Mutating a nanobody against a bacterial DNA polymerase

The target is a DNA-directed DNA polymerase from Bacteria candidate phyla, possibly a single domain of it.

Target sequence: MIYIVHGDDISKSRILIQNQQKKLNIESRIEIDITNVTPEEIYEKSHSNDLFNNPPFMVLNITSAGKTNMDKYIEMLEKAPIATTIIILSGKSLPQTNIFIKNAERLKARINANEMVPQSNIFAFVDAVFYRQREKAYSELSKLLKDQVSSFEILSMFFYGLRTLSSAKFSSASFSKLHNFVKRKALSQANLFTENQIKEIFEELRIIDMKSKLSEISEELLIPMAIEKVLNS

Starting nanobody: QVQLVESGGGLVQAGGSLRLSCAASGSISDILISGWYRQAPGKQRELVATIDDAGSTYYADSVKGRFTISRDNAKNTVYLQMNSLKPEDTAVYYCRHLIQNGDDGLFYWGQGTQVTVSS

A model of the two together, with the target as the first chain:
Amino acid sequence: MIYIVHGDDISKSRILIQNQQKKLNIESRIEIDITNVTPEEIYEKSHSNDLFNNPPFMVLNITSAGKTNMDKYIEMLEKAPIATTIIILSGKSLPQTNIFIKNAERLKARINANEMVPQSNIFAFVDAVFYRQREKAYSELSKLLKDQVSSFEILSMFFYGLRTLSSAKFSSASFSKLHNFVKRKALSQANLFTENQIKEIFEELRIIDMKSKLSEISEELLIPMAIEKVLNS
Amino acid sequence: QVQLVESGGGLVQAGGSLRLSCAASGSISDILISGWYRQAPGKQRELVATIDDAGSTYYADSVKGRFTISRDNAKNTVYLQMNSLKPEDTAVYYCRHLIQNGDDGLFYWGQGTQVTVSS
Repeated sequence: MIYIVHGDDISKSRILIQNQQKKLNIESRIEIDITNVTPEEIYEKSHSNDLFNNPPFMVLNITSAGKTNMDKYIEMLEKAPIATTIIILSGKSLPQTNIFIKNAERLKARINANEMVPQSNIFAFVDAVFYRQREKAYSELSKLLKDQVSSFEILSMFFYGLRTLSSAKFSSASFSKLHNFVKRKALSQANLFTENQIKEIFEELRIIDMKSKLSEISEELLIPMAIEKVLNS
Repeated sequence: QVQLVESGGGLVQAGGSLRLSCAASGSISDILISGWYRQAPGKQRELVATIDDAGSTYYADSVKGRFTISRDNAKNTVYLQMNSLKPEDTAVYYCRHLIQNGDDGLFYWGQGTQVTVSS
């Protein structure tokens, strides 16, 4: 059985491989970098049971393969016995144009992608803003930007936070529908703003949102402007 | 436990249309933002369109007037209607959801669907 395990969360990929090995009750494995093996050696190793007649469990690391022609490697992998387990491992995300991905159906391979989950939490940022914590807000913003969260997605969450805060402040019917921990935060944050401040922030953020949709504000300035409108109110 | 599955990609001639769908399954509480991203060969992944839970939308300048994002909350599905397609629209298209999970707001990605626009 052939598996293609790829993505930049290498720790999760390694755990998945170890769990599969344990599931098959195989105590030893062959781990090979593809740059250190010929197609013929893959064929030989995939057909070679151990001294106790256990089928091979192989990890073929392709992370460093680069643009090398892999056609012969694909041919040898296709000939592997059904009892042999081969894990094709990449520490990089493989695009749909990658030769192993393109040949996955031919190889009868199962594909597992393990991408890094963003370490940043959008609510950690939104809470820092509406708790008026300038230093923490910019620290959390930096984490979101490193995780490739768009400024437009972040701006949407400003409006979400402000609507949530407003529902607590004005005791709207929509407040009762919120999760309990959101309610607690919204009540606490609402105490930091007057009704007039909330209305002013809505107006200022609406202007920023309109200008962003008209491409009148650079994307890099969008969120800092929104943060300072909240903090300086 | 959350899985996003894109569909509707394929090969189309320039000037044609495609409709992409992204269905979310698993432990879904509240989807706060839905979006589409794309990655052309050798380029960075870029934002195409977003829609939030209030219905507010954003479109990249390169797709404004040609693409329309929409969502069906009952089906936990986001759509991208792509009209007047150009060869420059050729890319792998990914859906993304921001999902509230308790005290956390986390982003989830789909596996991607290939869109190829021939001249």

Every structure and outcome here is a computed prediction, not a laboratory measurement.

What does Thr50→Val do in the binder's CDR2, where threonine grazes target Glu153?

Result: Predicted binding is about the same, so the starting design remains the incumbent. Valine rests against Glu153, but a nonpolar contact with a charged residue probably adds little.

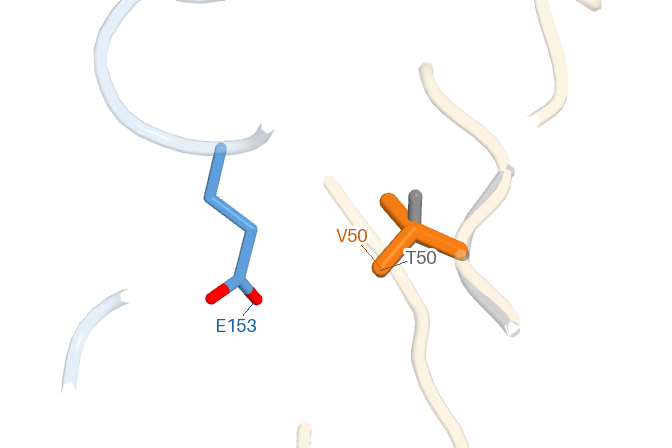
Thr50→Val beside target Glu153, with the old side chain overlaid in gray, the new one orange and the target blue. These views use one predicted model apiece and draw its polar contacts as dashes; a bond that most other predictions lack is treated as absent in the text.

CDR3's Asp103 touches target Phe181 and forms a salt bridge with target Lys185. How does Asp103→Thr fare?

Result: No real change in binding is expected, and the incumbent stays. Threonine keeps only the Phe181 contact, suggesting that the bridge is dispensable.

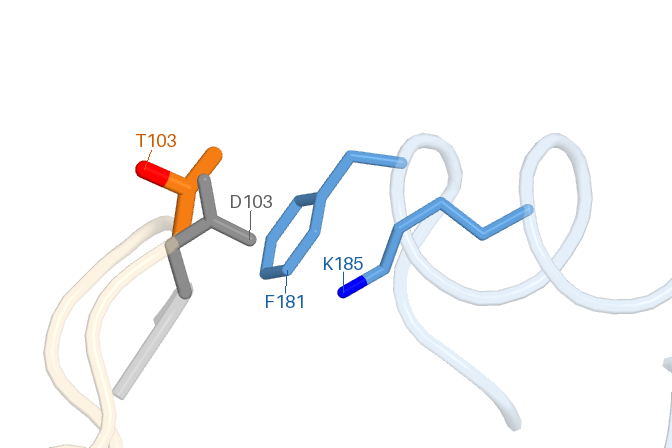
Asp103→Thr with target Phe181 and Lys185.

What follows from Phe107→Val, replacing a CDR3 ring that lies against target Val149 and Glu153?

Result: This variant is expected to be a weaker binder. Valine only skims Val149 and nearby target residues, and seems too small to fill the ring's space.

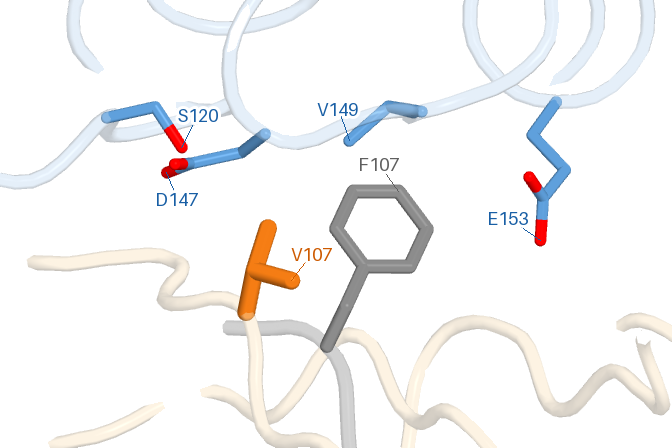
Phe107→Val with target Ser120, Asp147, Val149 and Glu153.

Leu98 in CDR3 contacts target Ile122 and Met157. What does Leu98→Val do?

Result: The mutation is predicted to boost binding and is carried forward. Valine merely brushes Ile122, but binder Phe107 gains target Ser120 and Leu144, and binder Asp103's backbone hydrogen-bonds to target Lys185. A smaller side chain may let the loop settle better.

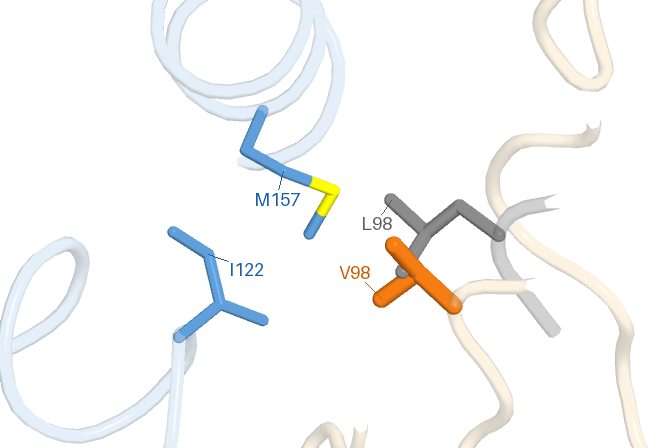
Leu98→Val with target Ile122 and Met157.

How does Asp52→Gly + Tyr58→Arg + Gly102→Thr compare? In CDR2, Asp52 grazes target Ser156 and Arg163 while Tyr58 leans on target Phe152; CDR3's Gly102 skims target Phe181.

Result: A much weaker binder is expected. Gly52 makes no lasting contact, and Thr102 still only skims Phe181. Arg58 keeps Phe152 and bonds with target Asp209 and Ser212, but presses against the positive target Lys213. Repulsion may contribute, though no mutation is tested alone.

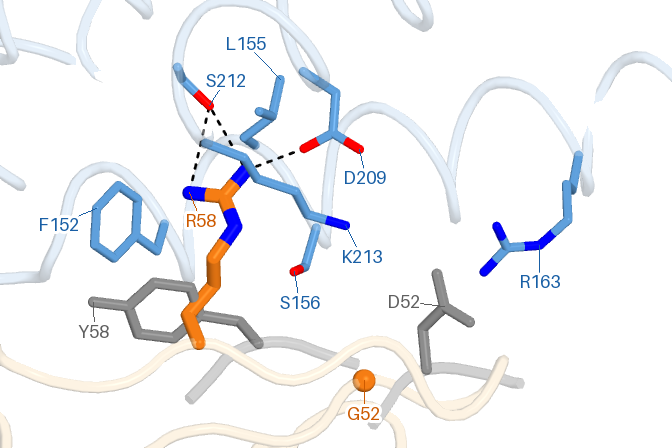
Tyr58→Arg and Asp52→Gly with target residues including Phe152, Arg163, Asp209 and Lys213.

What about Leu32→Arg + Asp104→Asn + Phe107→Tyr? CDR1's Leu32 sits against target Phe123, Met157 and Tyr160. In CDR3, Asp104 hydrogen-bonds to target Asn121, and Phe107 nestles among target Ser120, Ile122, Leu144 and Val149.

Result: Together they are predicted to diminish binding. Arg32 loses Met157, Asn104 loses the hydrogen bond, and Tyr107 touches just target Pro118 and Ile122. Added polarity at two largely hydrophobic sites is a plausible cause, but the effects cannot be separated.

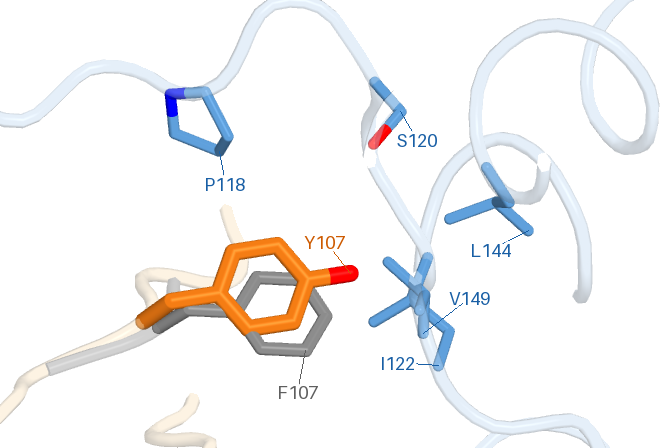
Phe107→Tyr, old binder overlaid, with target Pro118, Ser120, Ile122, Leu144 and Val149.

Asp104 both touches and hydrogen-bonds to target Asn121. What happens with Asp104→Ser?

Result: This variant is expected to be a stronger binder and becomes the incumbent. Serine keeps the hydrogen bond, while binder Asp103 loses its backbone bond to target Lys185. The contacts do not explain the gain; shedding a negative charge may help.

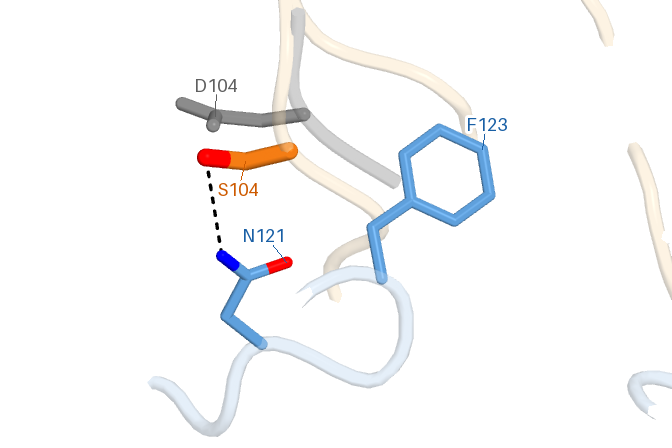
Asp104→Ser with target Asn121 and Phe123.

What does Leu32→Phe do where leucine meets target Phe123, Met157 and Tyr160?

Result: Binding is predicted to diminish. Phenylalanine reaches the same residues, but binder Arg96 sits less closely against target Glu153. The rigid ring may fit this patch less well than leucine.

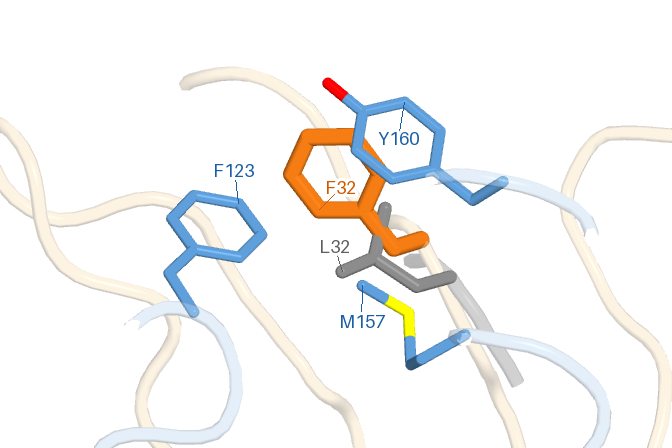
Leu32→Phe with target Phe123, Met157 and Tyr160.

In the incumbent, Asp52 forms a salt bridge with target Arg163. How does Asp52→Trp fare?

Result: It is predicted to diminish binding sharply. Tryptophan trades the bridge for contacts with target Ser156, Met157 and Tyr160. The pose shifts and binder Leu32 loses Met157 and Tyr160, suggesting that the bulky ring displaces CDR1.

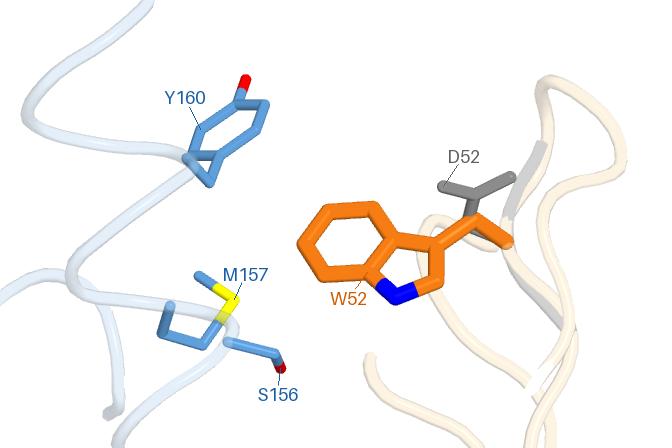
Asp52→Trp, old binder overlaid, with target Ser156, Met157 and Tyr160.

What comes of Leu32→Val, shortening the side chain against target Phe123, Met157 and Tyr160?

Result: A weaker binder is expected. Valine keeps these partners, but the pose moves and binder Ser104 and Gly105 lose hydrogen bonds to target Asn121. Reaching the patch with a shorter side chain may pull CDR3 out of place.

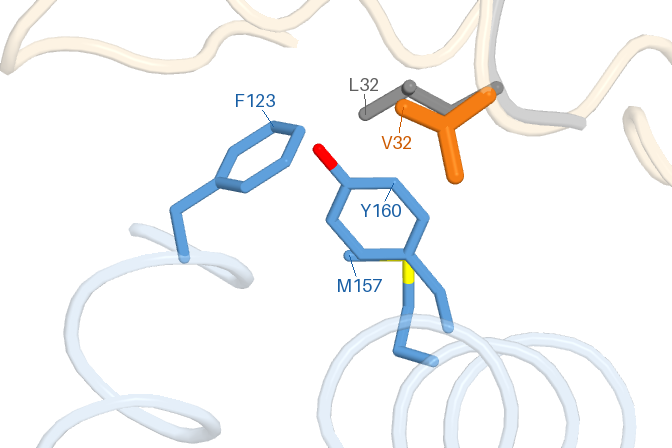
Leu32→Val with target Phe123, Met157 and Tyr160.

How does Gln100→Met + Asp103→Glu + Ser104→Lys compare? In CDR3, Gln100 touches target Phe123 and His179, Asp103 touches target Phe181, and Ser104 hydrogen-bonds to target Asn121.

Result: The combination is predicted to boost binding, and all three mutations join the incumbent. Met100 adds Phe181, Glu103 adds a salt bridge with target Arg184, and Lys104 lies along Asn121 without the hydrogen bond. Methionine plausibly suits the aromatic surroundings and glutamate reaches farther, but neither can be credited individually.

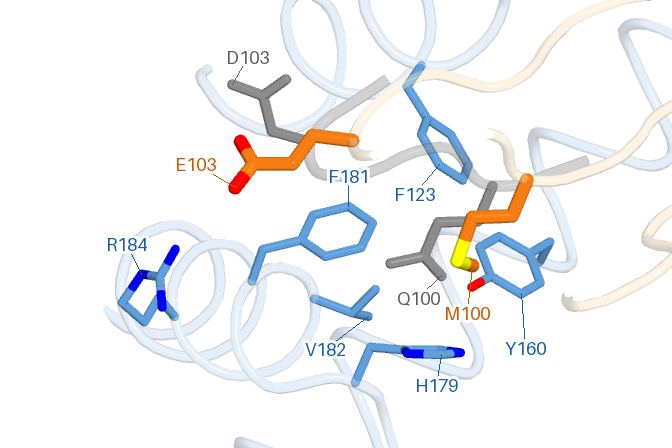
Gln100→Met and Asp103→Glu with target residues including Phe123, His179, Phe181 and Arg184.

What does Lys104→Gly do, removing the side chain that rests on target Asn121?

Result: The variant is expected to be a weaker binder. Glycine hardly reaches target Asn121 or Phe123, and its flexibility may also loosen the loop.

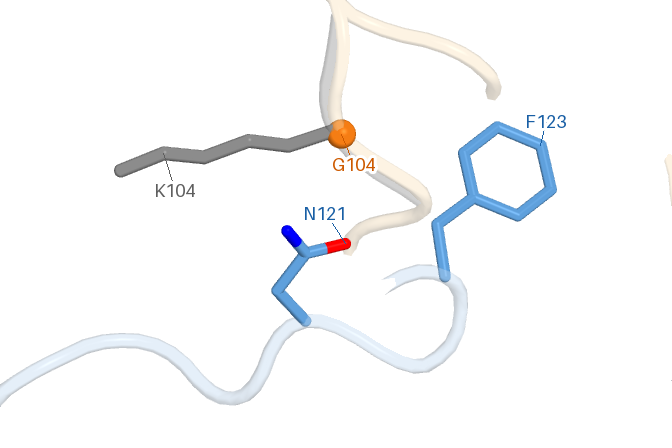
Lys104→Gly with target Asn121 and Phe123.

What about Ser29→Asn + Tyr58→Val + Glu103→Met? CDR1's Ser29 grazes target His179, Tyr58 contacts target Phe152, and Glu103 engages target Phe181 and Arg184.

Result: These mutations are predicted to diminish binding. Asn29 gains contact and a backbone hydrogen bond with His179, Val58 keeps Phe152, and Met103 keeps Phe181 without the Arg184 bridge. Losing that bridge or the tyrosine ring may outweigh the gains.

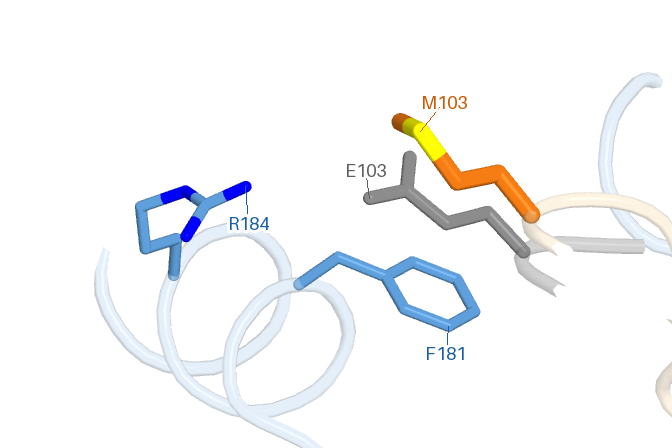
Glu103→Met with target Phe181 and Arg184.

Thr50 makes only glancing contact with target Glu153. How does Thr50→Trp fare?

Result: Weaker binding is predicted, although tryptophan reaches target Phe152 and Ser156. The contacts leave this unexplained; since valine is tolerated, bulk may be the problem.

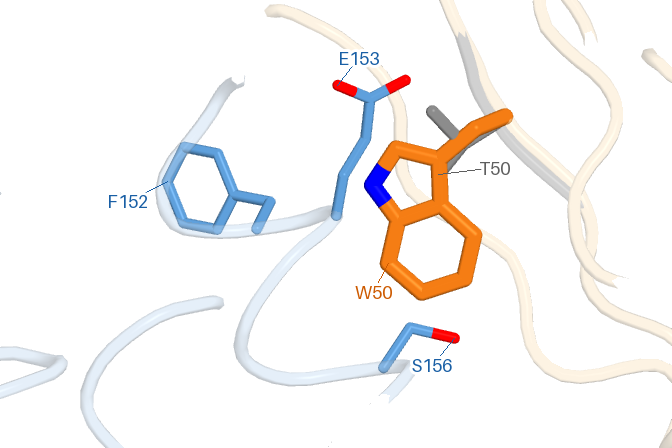
Thr50→Trp, old binder overlaid, with target Phe152, Glu153 and Ser156.

CDR3's Arg96 lies against target Glu153 in a salt bridge. What follows from Arg96→Thr?

Result: This is expected to be a far weaker binder. Threonine finds no stable partner, the pose shifts, and binder Ile33 loses target Glu153 and Ser156. The charge pair probably anchors the nanobody's orientation.

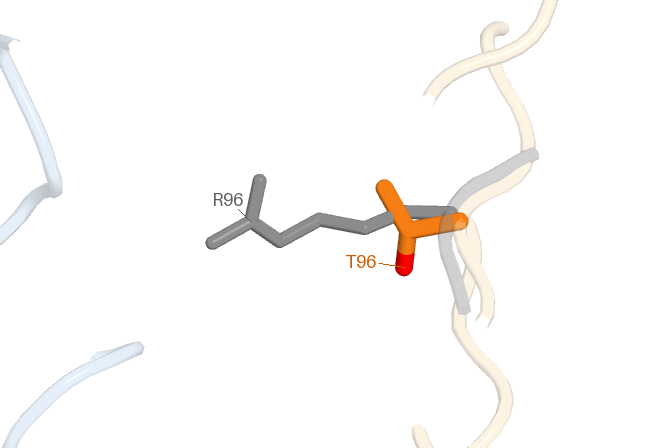
Arg96→Thr, with the old binder overlaid on the new pose.

What does Leu32→Glu + Tyr58→Phe + Phe107→Ile do? Leu32 contacts target Phe123, Met157 and Tyr160; Tyr58 meets target Phe152; and Phe107 sits among target Ser120, Ile122, Leu144 and Val149.

Result: Binding is predicted to diminish greatly, and the binder's placement is too uncertain to assign contacts. A charge in the hydrophobic patch and the loss of the ring at 107 could both contribute.

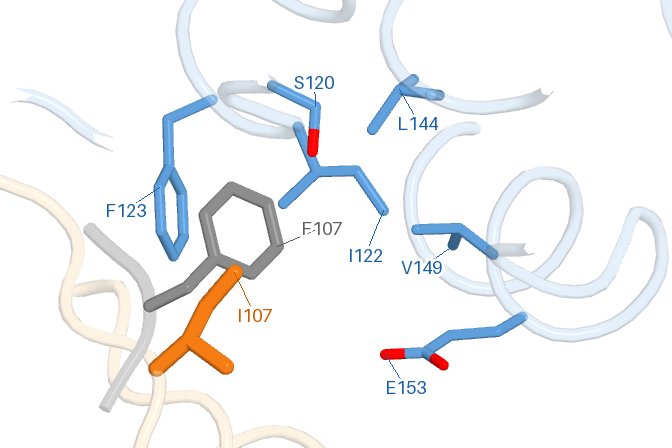
Phe107→Ile with target residues including Ser120, Ile122, Leu144 and Val149.

The best design overall carries Leu98→Val + Gln100→Met + Asp103→Glu + Asp104→Lys. Its interface is confidently modelled, and it is expected to be a much stronger binder than the starting nanobody.

Final sequence: QVQLVESGGGLVQAGGSLRLSCAASGSISDILISGWYRQAPGKQRELVATIDDAGSTYYADSVKGRFTISRDNAKNTVYLQMNSLKPEDTAVYYCRHVIMNGEKGLFYWGQGTQVTVSS

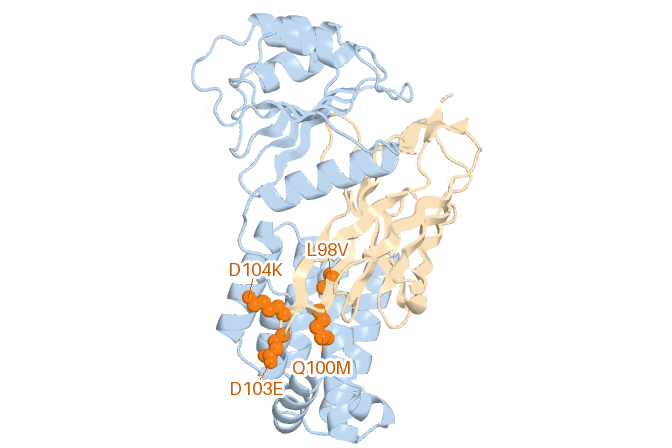
The final complex, with the target pale blue, the binder pale orange and the mutated side chains as orange spheres.

The predictions favor keeping three binder anchors: Leu32 on the target's Phe123, Met157 and Tyr160 patch, positive Arg96 opposite target Glu153, and aromatic Phe107 beside target Ile122, Leu144 and Val149. They also favor a small valine at 98 and a side chain at 104, such as serine or lysine, that reaches target Asn121. Hydrophobic Met100 near target Phe181 and acidic Glu103 near target Arg184 are favored as a set with Lys104.

The predictions argue against resizing Leu32, shrinking Phe107, removing Arg96, placing tryptophan at 50 or 52, and using glycine at 104. Charge at 32 and arginine at 58 also look unfavorable, though they appear only in combinations. On this target, extra contacts seem to count for less than keeping the anchors seated.